A helical minibinder for a DUF2505 protein

An arginine stands on a helix of the target, a DUF2505 domain-containing protein from Actinobaculum suis, offering both a charged tip and a hydrocarbon stem. Nearby lie hydrophobic strands and loops.

Target sequence: MQISHTYTVEAEPAAVLDALLSTELNTARMEKFSISDYEFNTDGAQATLDITVAADRLPKTVGKLLRSGAQATLTMRREDDVVHLEVSTKVPVKVELTLRVAPQVDGTTSAVQATGEVSVNMPLIGSKIEDAVSQRAARALESDAALIAKVAASK

Starting binder, 86 residues: GKEEEEKRKRFLRLMLELLEALLASDDENDFESFVEILILAGLYNLAYNSKKKNRKHFKKVLEAAKAFFEANGFNVSEFEEVLEEE

Computed backbone of the complex, before any changes:
Amino acid sequence: MQISHTYTVEAEPAAVLDALLSTELNTARMEKFSISDYEFNTDGAQATLDITVAADRLPKTVGKLLRSGAQATLTMRREDDVVHLEVSTKVPVKVELTLRVAPQVDGTTSAVQATGEVSVNMPLIGSKIEDAVSQRAARALESDAALIAKVAASK
Amino acid sequence: GKEEEEKRKRFLRLMLELLEALLASDDENDFESFVEILILAGLYNLAYNSKKKNRKHFKKVLEAAKAFFEANGFNVSEFEEVLEEE
Repeated sequence: MQISHTYTVEAEPAAVLDALLSTELNTARMEKFSISDYEFNTDGAQATLDITVAADRLPKTVGKLLRSGAQATLTMRREDDVVHLEVSTKVPVKVELTLRVAPQVDGTTSAVQATGEVSVNMPLIGSKIEDAVSQRAARALESDAALIAKVAASK
Repeated sequence: GKEEEEKRKRFLRLMLELLEALLASDDENDFESFVEILILAGLYNLAYNSKKKNRKHFKKVLEAAKAFFEANGFNVSEFEEVLEEE
């Protein structure tokens, strides 16, 4: 499933790009979602966020089958004005995005163009999951915009 | 065999019906909805790729799916019917 979504961030492009790979933003994201079991590493150009939703947050029988809990890895890599983003899991669900950050006319705000793909390699159900994930990704990107701006302003 | 394949198809159809109901009912909390989708996709994948000779594993996946949908307020009586046929 293809994704194409453009949204506005109330911050300059350089600040948006710095925030996307920052500890401040990624910690704030985890706090927003009440996730306490994660590890974030960054050198400013690349970043990795490893997330575990603990088995005790899942129904007991599900937790036993998914012994590692629900795990996801978010990776980010910055090249100039672009951030390549990938979300991967132990199930056949993968999200790949390219975020291009450009200045708007006023020079104090940015337009972020998110393009990419949701891949669900499952018979019968894959396309329904792809559609649902794609819709939620677009809304999540817009809701993330306010958090990015807040982190950028705190500099 | 053929009987086991028909049980698998019935289970997968029930999973699809419940997934569609879940997706239709949740449009406000994108992260929680995403977590629910990932859990269901994992359960579906485990059920779909279960080896025919591993009936114990298949039954555990059905029980996990039942528990997941019960926790989300769905009727699970059809899952119980499939479990009884095992």

Every structure and binding outcome here is a prediction from modelling, not a measurement. At the start, binder helix 1 lies along target I125, K128 and A132. Helix 2 runs from that arginine, target R136, across the strands to target M122 and P123, while helix 3 meets target T61 and V62. Each design is compared with the baseline, the best design so far.

1. The verdict on L12V is improved predicted binding. In binder helix 1, L12 has no lasting target contact, whereas valine rests against target L124. The shorter, branched side chain may fit this hydrophobic loop more neatly, although binder E20 stops leaning on target K128. The mutation enters the baseline.

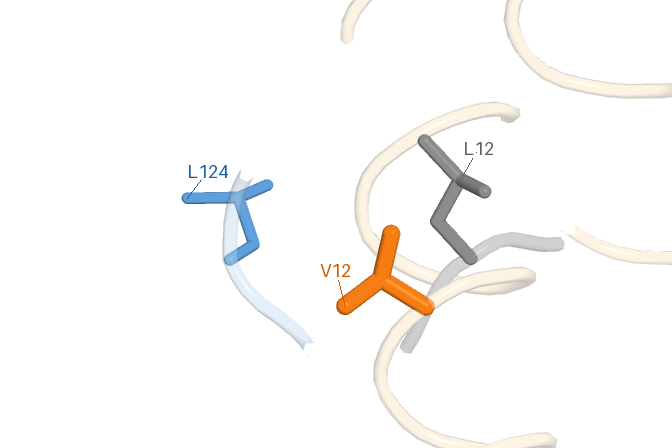
L12V beside target L124, with the old side chain gray, the new one orange and the target's residues blue. Here and below, any dashes link polar atoms that lie close in one sampled model; the text goes by what most predictions agree on, which may be fewer bonds.

2. Computationally, the binder carrying I37F+A71E binds much less favorably than the baseline. Beforehand, I37 in helix 2 sits against target A132, and A71 in helix 3 grazes target P59. The variant cannot be placed reliably, so its contacts are unknown. A phenyl ring may crowd the target helix, but the two effects cannot be separated. Neither mutation is kept.

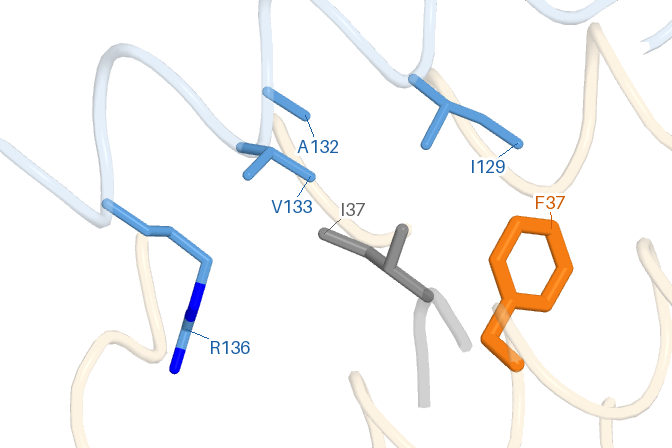
I37F with target I129, A132, V133 and R136.

3. The binder bearing G42A+N45Q is predicted to engage the target more tightly than the baseline does. Both positions lie in helix 2, where G42 only brushes target V91 and N45 skims target P92 and M122. Now alanine meets target L66 and glutamine lies against M122. The added carbon plausibly fills gaps, and alanine also favors a helix more than glycine does. Both are carried forward.

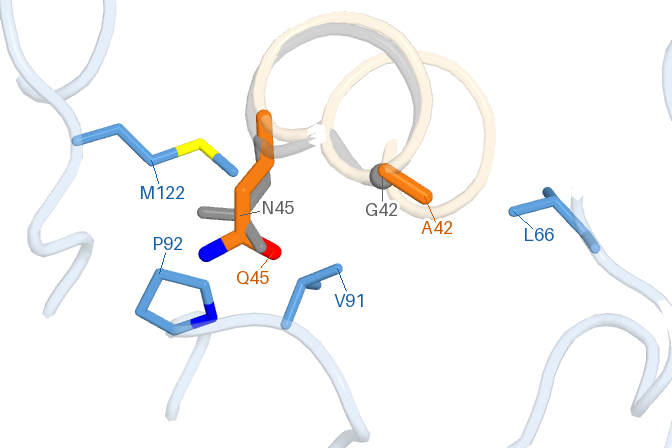
G42A+N45Q with target L66, V91, P92 and M122.

4. For E20W+Q45A+F68M, the verdict is sharply reduced predicted binding. In the baseline, binder E20 forms a salt bridge with target K128, Q45 lies against target M122, and F68 in helix 3 lightly touches target P59 and V62. No dependable complex emerges for the variant. Losing the charge pair or shortening residue 45 could each contribute. The baseline stands.

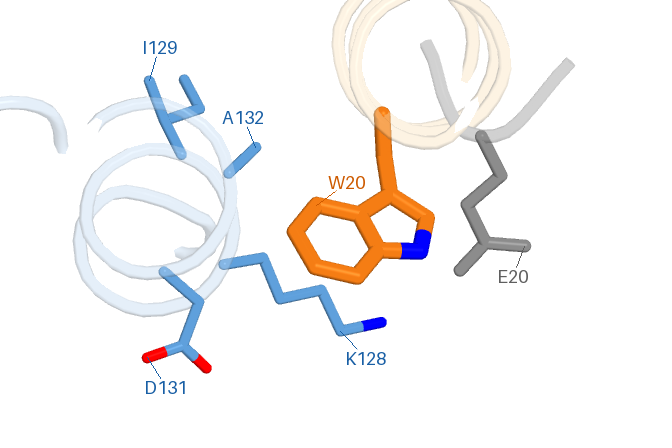
E20W with target K128, I129, D131 and A132.

5. Computationally, the binder carrying L38V binds comparably to the baseline. From helix 2, leucine reaches T89 and V93 of the target, while valine reaches only T89. Binder D30 also stops resting against target R136. The position seems to tolerate a smaller hydrophobic group, but with no gain, leucine stays.

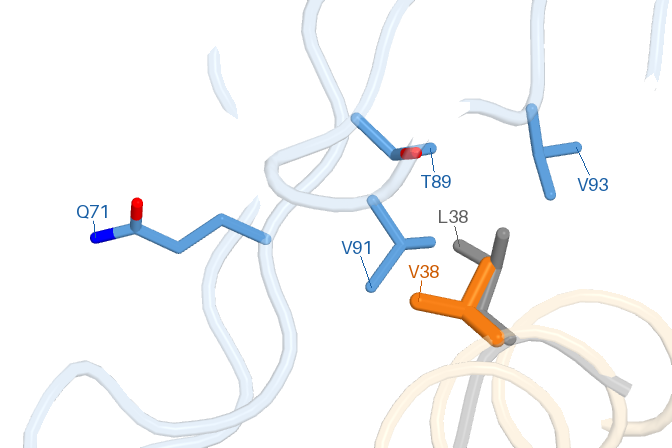
L38V with target Q71, T89, V91 and V93.

6. With L16K+N29G+Y48F, the binder is expected to engage the target far less tightly. Originally, binder L16 covers target I125 and K128, the loop residue N29 meets target F33, and Y48 lies against target P123. The variant's placement is uncertain. Lysine would put a positive charge beside an isoleucine and another lysine, a plausible but unisolated cause. All three are discarded.

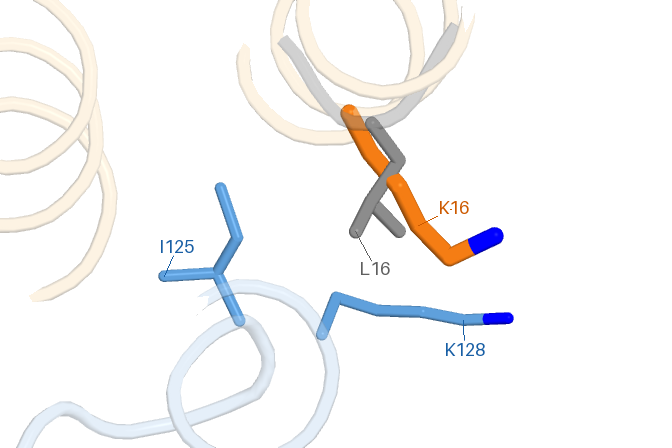
L16K near target I125 and K128, with the variant laid onto the earlier design's pose.

7. The verdict on L23A is stronger predicted binding. Alanine in helix 1 keeps leucine's contact with target A132, and polar bonds appear nearby. Binder S25 hydrogen-bonds through its backbone to target R136, D30 forms a salt bridge with that arginine, and N29 bonds to the backbone of target F33. Less bulk probably lets the adjoining binder loop settle closer. L23A is retained.

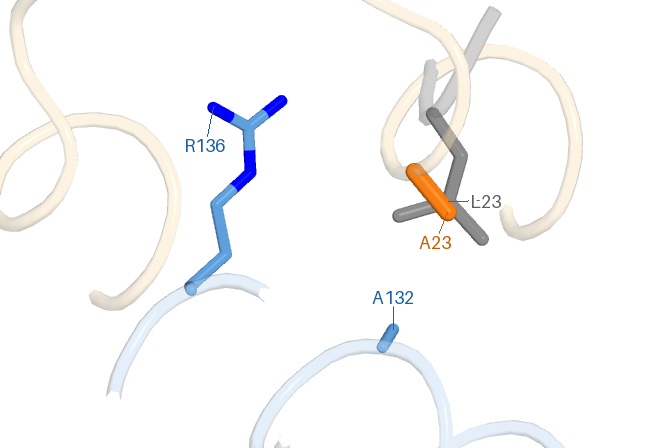
L23A with target A132 and R136.

8. The binder carrying L19V+A64V is computed to bind much worse than the baseline. V19 in helix 1 keeps leucine's partners, target I125, K128 and I129, while V64 in helix 3 adds target L65 to T61 and V62. These contacts do not explain the drop. Elsewhere, binder N29 leaves target F33 and binder F31 leaves target I51, which may reflect a shifted fit. The pair is dropped.

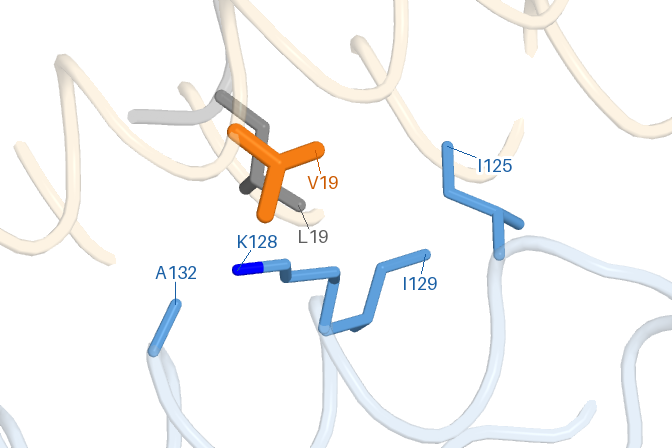
L19V with target I125, K128, I129 and A132.

9. The binder bearing R8L+D30E+A71E engages the target more tightly in the prediction. Position 8 in helix 1 has no stable contact either way. At the start of helix 2, position 30 trades salt bridges with target R136 and R139 for close contact with R139 and A140. E71 settles against target P59, and binder M15, A23 and I39 gain nonpolar contacts that may offset the lost charge pairs. All three are kept. The tolerance of A71E here points to I37F as the likelier liability in design 2.

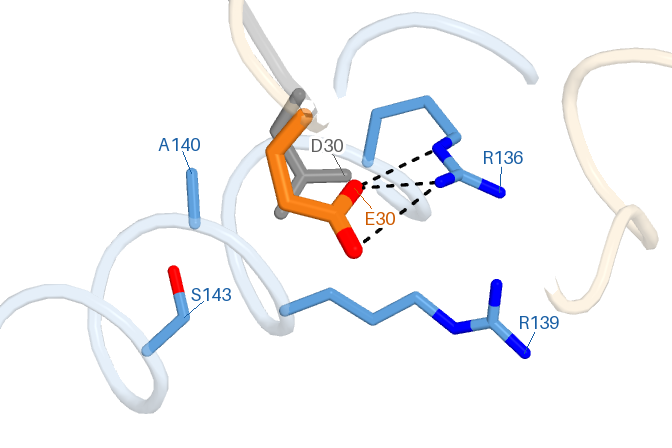
D30E with target R136, R139, A140 and S143.

10. The computed verdict on L19E+A23H+K60Q is greatly reduced binding. Binder L19 contacts target K128, I129 and A132, but glutamate only brushes A132. Histidine gives up alanine's hold on target A132 and Q135, and binder S25 loses its backbone bonds to both target arginines. Position 60 merely grazes target L65 throughout. Charge and bulk in helix 1 probably disturb a close fit, and the baseline is unchanged.

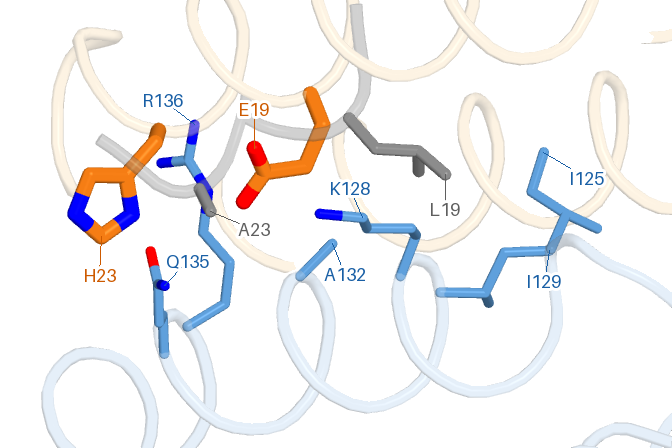
L19E+A23H with target I125, K128, I129, A132, Q135 and R136.

11. Computationally, I39R compares very unfavorably with the baseline. Isoleucine in helix 2 nestles against target L58 and V62. Arginine instead hydrogen-bonds to the backbone of target A54 and comes near the like charge of target R57. Binder V61, A64 and F68 in helix 3 also lose contacts. The new bond apparently cannot repay the repulsion and lost hydrophobic burial, so I39 remains.

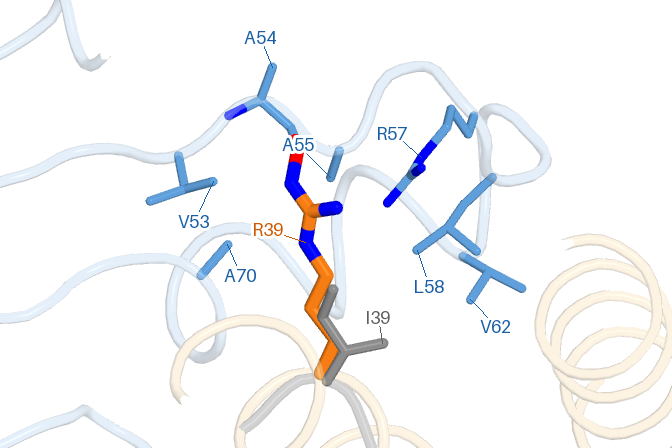
I39R with target A54, R57, L58 and V62.

12. The binder bearing S25A+F31Q is predicted to hold the target far less tightly. In the binder loop, alanine retains serine's backbone bond to target R139 but not the one to R136. In helix 2, F31 contacts target F33 and I35, whereas glutamine finds no regular partner. Emptying this hydrophobic patch is a likely cost, though the loop change may contribute. Neither is adopted.

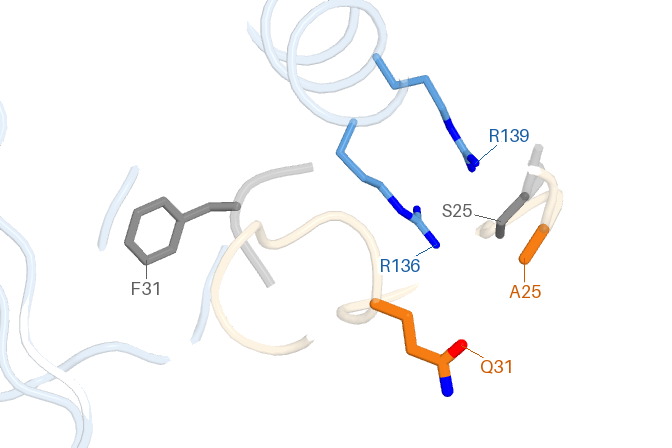
S25A+F31Q with target R136 and R139, the old binder laid onto the new pose.

13. The verdict on D26Y+D27N+E30L is reduced predicted binding. In the binder loop, D26 has a salt bridge to target R139 and D27 a backbone bond to target R136, and neither replacement keeps a lasting contact. L30 touches target R139 and A140, as glutamate does. Removing three acids beside two arginines probably weakens electrostatic attraction. The acids stay.

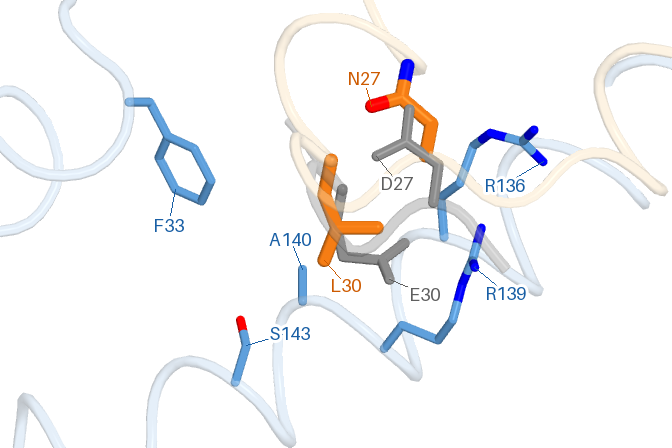
D27N+E30L with target F33, R136, R139, A140 and S143.

14. Computationally, the binder carrying L46A binds less well than the baseline. Leucine in helix 2 only skirts target L65 and L66, and alanine loses even that. Binder F68 also parts from target V62, suggesting that L46 may help position helix 3. Leucine is kept.

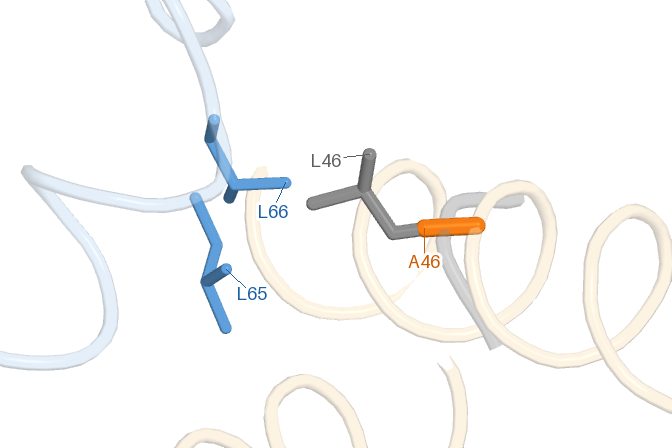
L46A with target L65 and L66.

15. The binder bearing F31W is expected to engage the target about as tightly as the baseline does. Tryptophan preserves phenylalanine's contacts with target F33 and I35 and extends to target I51, V53 and A72. Binder F34 gains target T89, while binder S33 slips from target R136. The patch appears to accept a larger ring without rewarding it, and F31 stays.

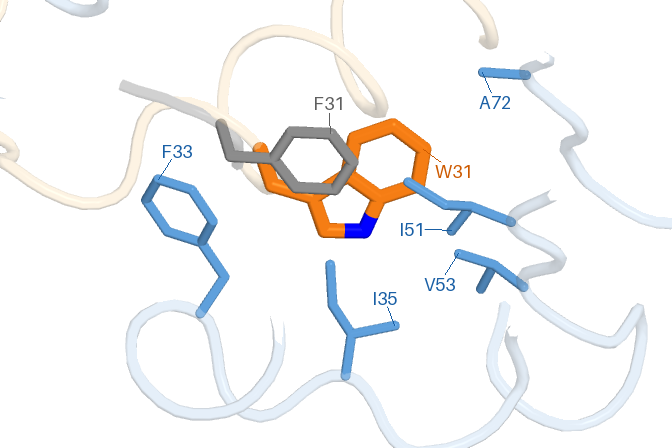
F31W with target F33, I35, I51, V53 and A72.

16. For V12M+E30W+L38H, the verdict is weaker predicted binding. Binder M12 adds target L124 to I125. W30 trades target R139 for F33 and S143, hydrogen-bonding to the serine, and H38 swaps target V93 for A70. Meanwhile binder A23 loses target A132 and Q135, and S25 loses its bond to R136. The new contacts may come at the expense of the fit along the target helix. None is carried forward.

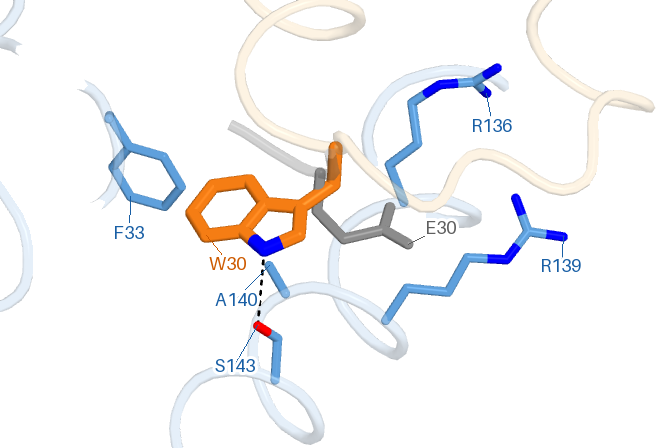
E30W with target F33, R136, R139, A140 and S143.

17. Computationally, the binder carrying S33V+E71D compares favorably with the baseline. Valine in helix 2 lies against target R136, as serine does, and may better suit the arginine's hydrocarbon stem. The shorter D71 retains only a faint contact with target P59, while binder F34 gains target T89. Neither mutation can be credited alone, and both join the baseline.

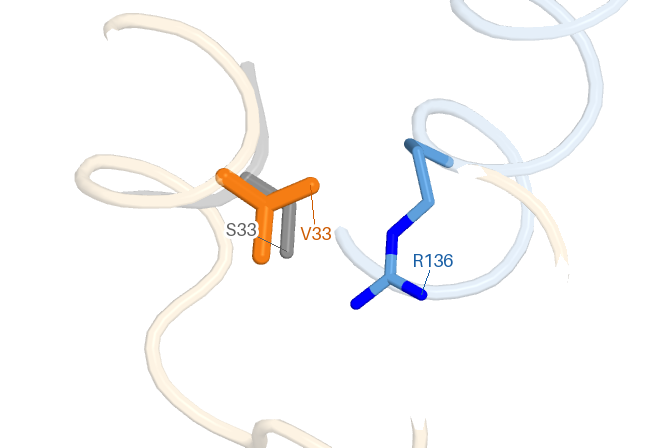
S33V beside target R136.

18. The binder bearing L19I+K51L+F74Y is predicted to engage the target more tightly than the baseline does. I19 keeps leucine's partners, target I125, K128 and I129. Binder positions 51, in helix 2, and 74, in a loop, have no persistent target contact before or after. Binder L8 and V12 now reach target L124 and A41 reaches target V91, though some contacts along the target helix lapse. A subtle reseating is possible, but the cause is unclear. All three are kept.

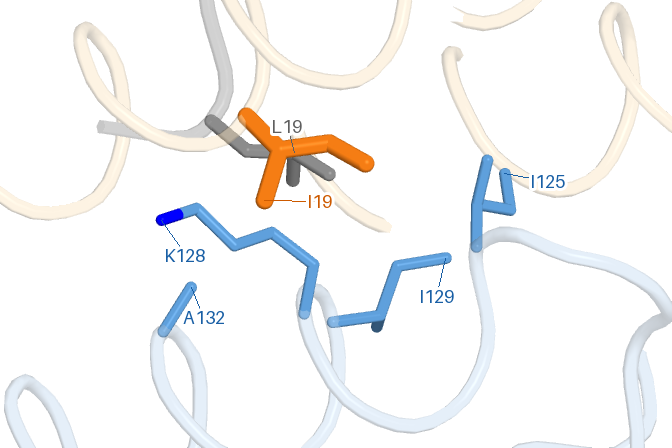
L19I with target I125, K128, I129 and A132.

Design 18 is the best overall, with a confidently modelled interface and far better predicted binding than the start. It differs from the start by R8L+L12V+L19I+L23A+D30E+S33V+G42A+N45Q+K51L+A71D+F74Y.

Final binder: GKEEEEKLKRFVRLMLELIEALAASDDENEFEVFVEILILAALYQLAYNSLKKNRKHFKKVLEAAKAFFEDNGYNVSEFEEVLEEE

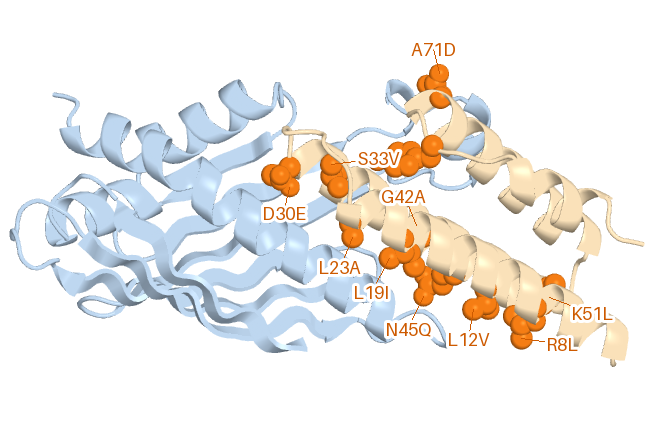
The final complex, with the target pale blue, the binder pale orange and side chains that differ from the start as orange spheres.

The predictions favor a mostly hydrophobic binder face with an acidic edge. In helix 1, aliphatic residues at 8, 12, 16 and 19 cover target L124, I125, K128 and I129, and a small alanine at 23 suits target A132. Around target R136 and R139, the favored arrangement combines an acidic binder loop, backbone bonds from S25 and D27, and valine at 33. E30 forms salt bridges with both arginines in the final model.

In helix 2, the predictions favor an aromatic residue at 31 for target F33 and I35, with F34, I37 and an aliphatic residue at 38 covering the strands and target V133. Position 39 calls for a hydrophobic side chain toward target L58, while A42 meets target L66 and L46 is worth keeping despite its light contact. Binder Y44 and Y48 hold the loop around target P123, and V61, A64 and F68 cover the target's P59 to L65 stretch.

The clearest things to avoid are arginine at binder position 39 and trimming L46 to alanine. Combined mutations also caution against charge at 16 or 19, bulk at 23 or 37, a polar residue at 31, and loss of the acids facing the arginines. Extra contact alone, as with F31W, need not improve predicted binding.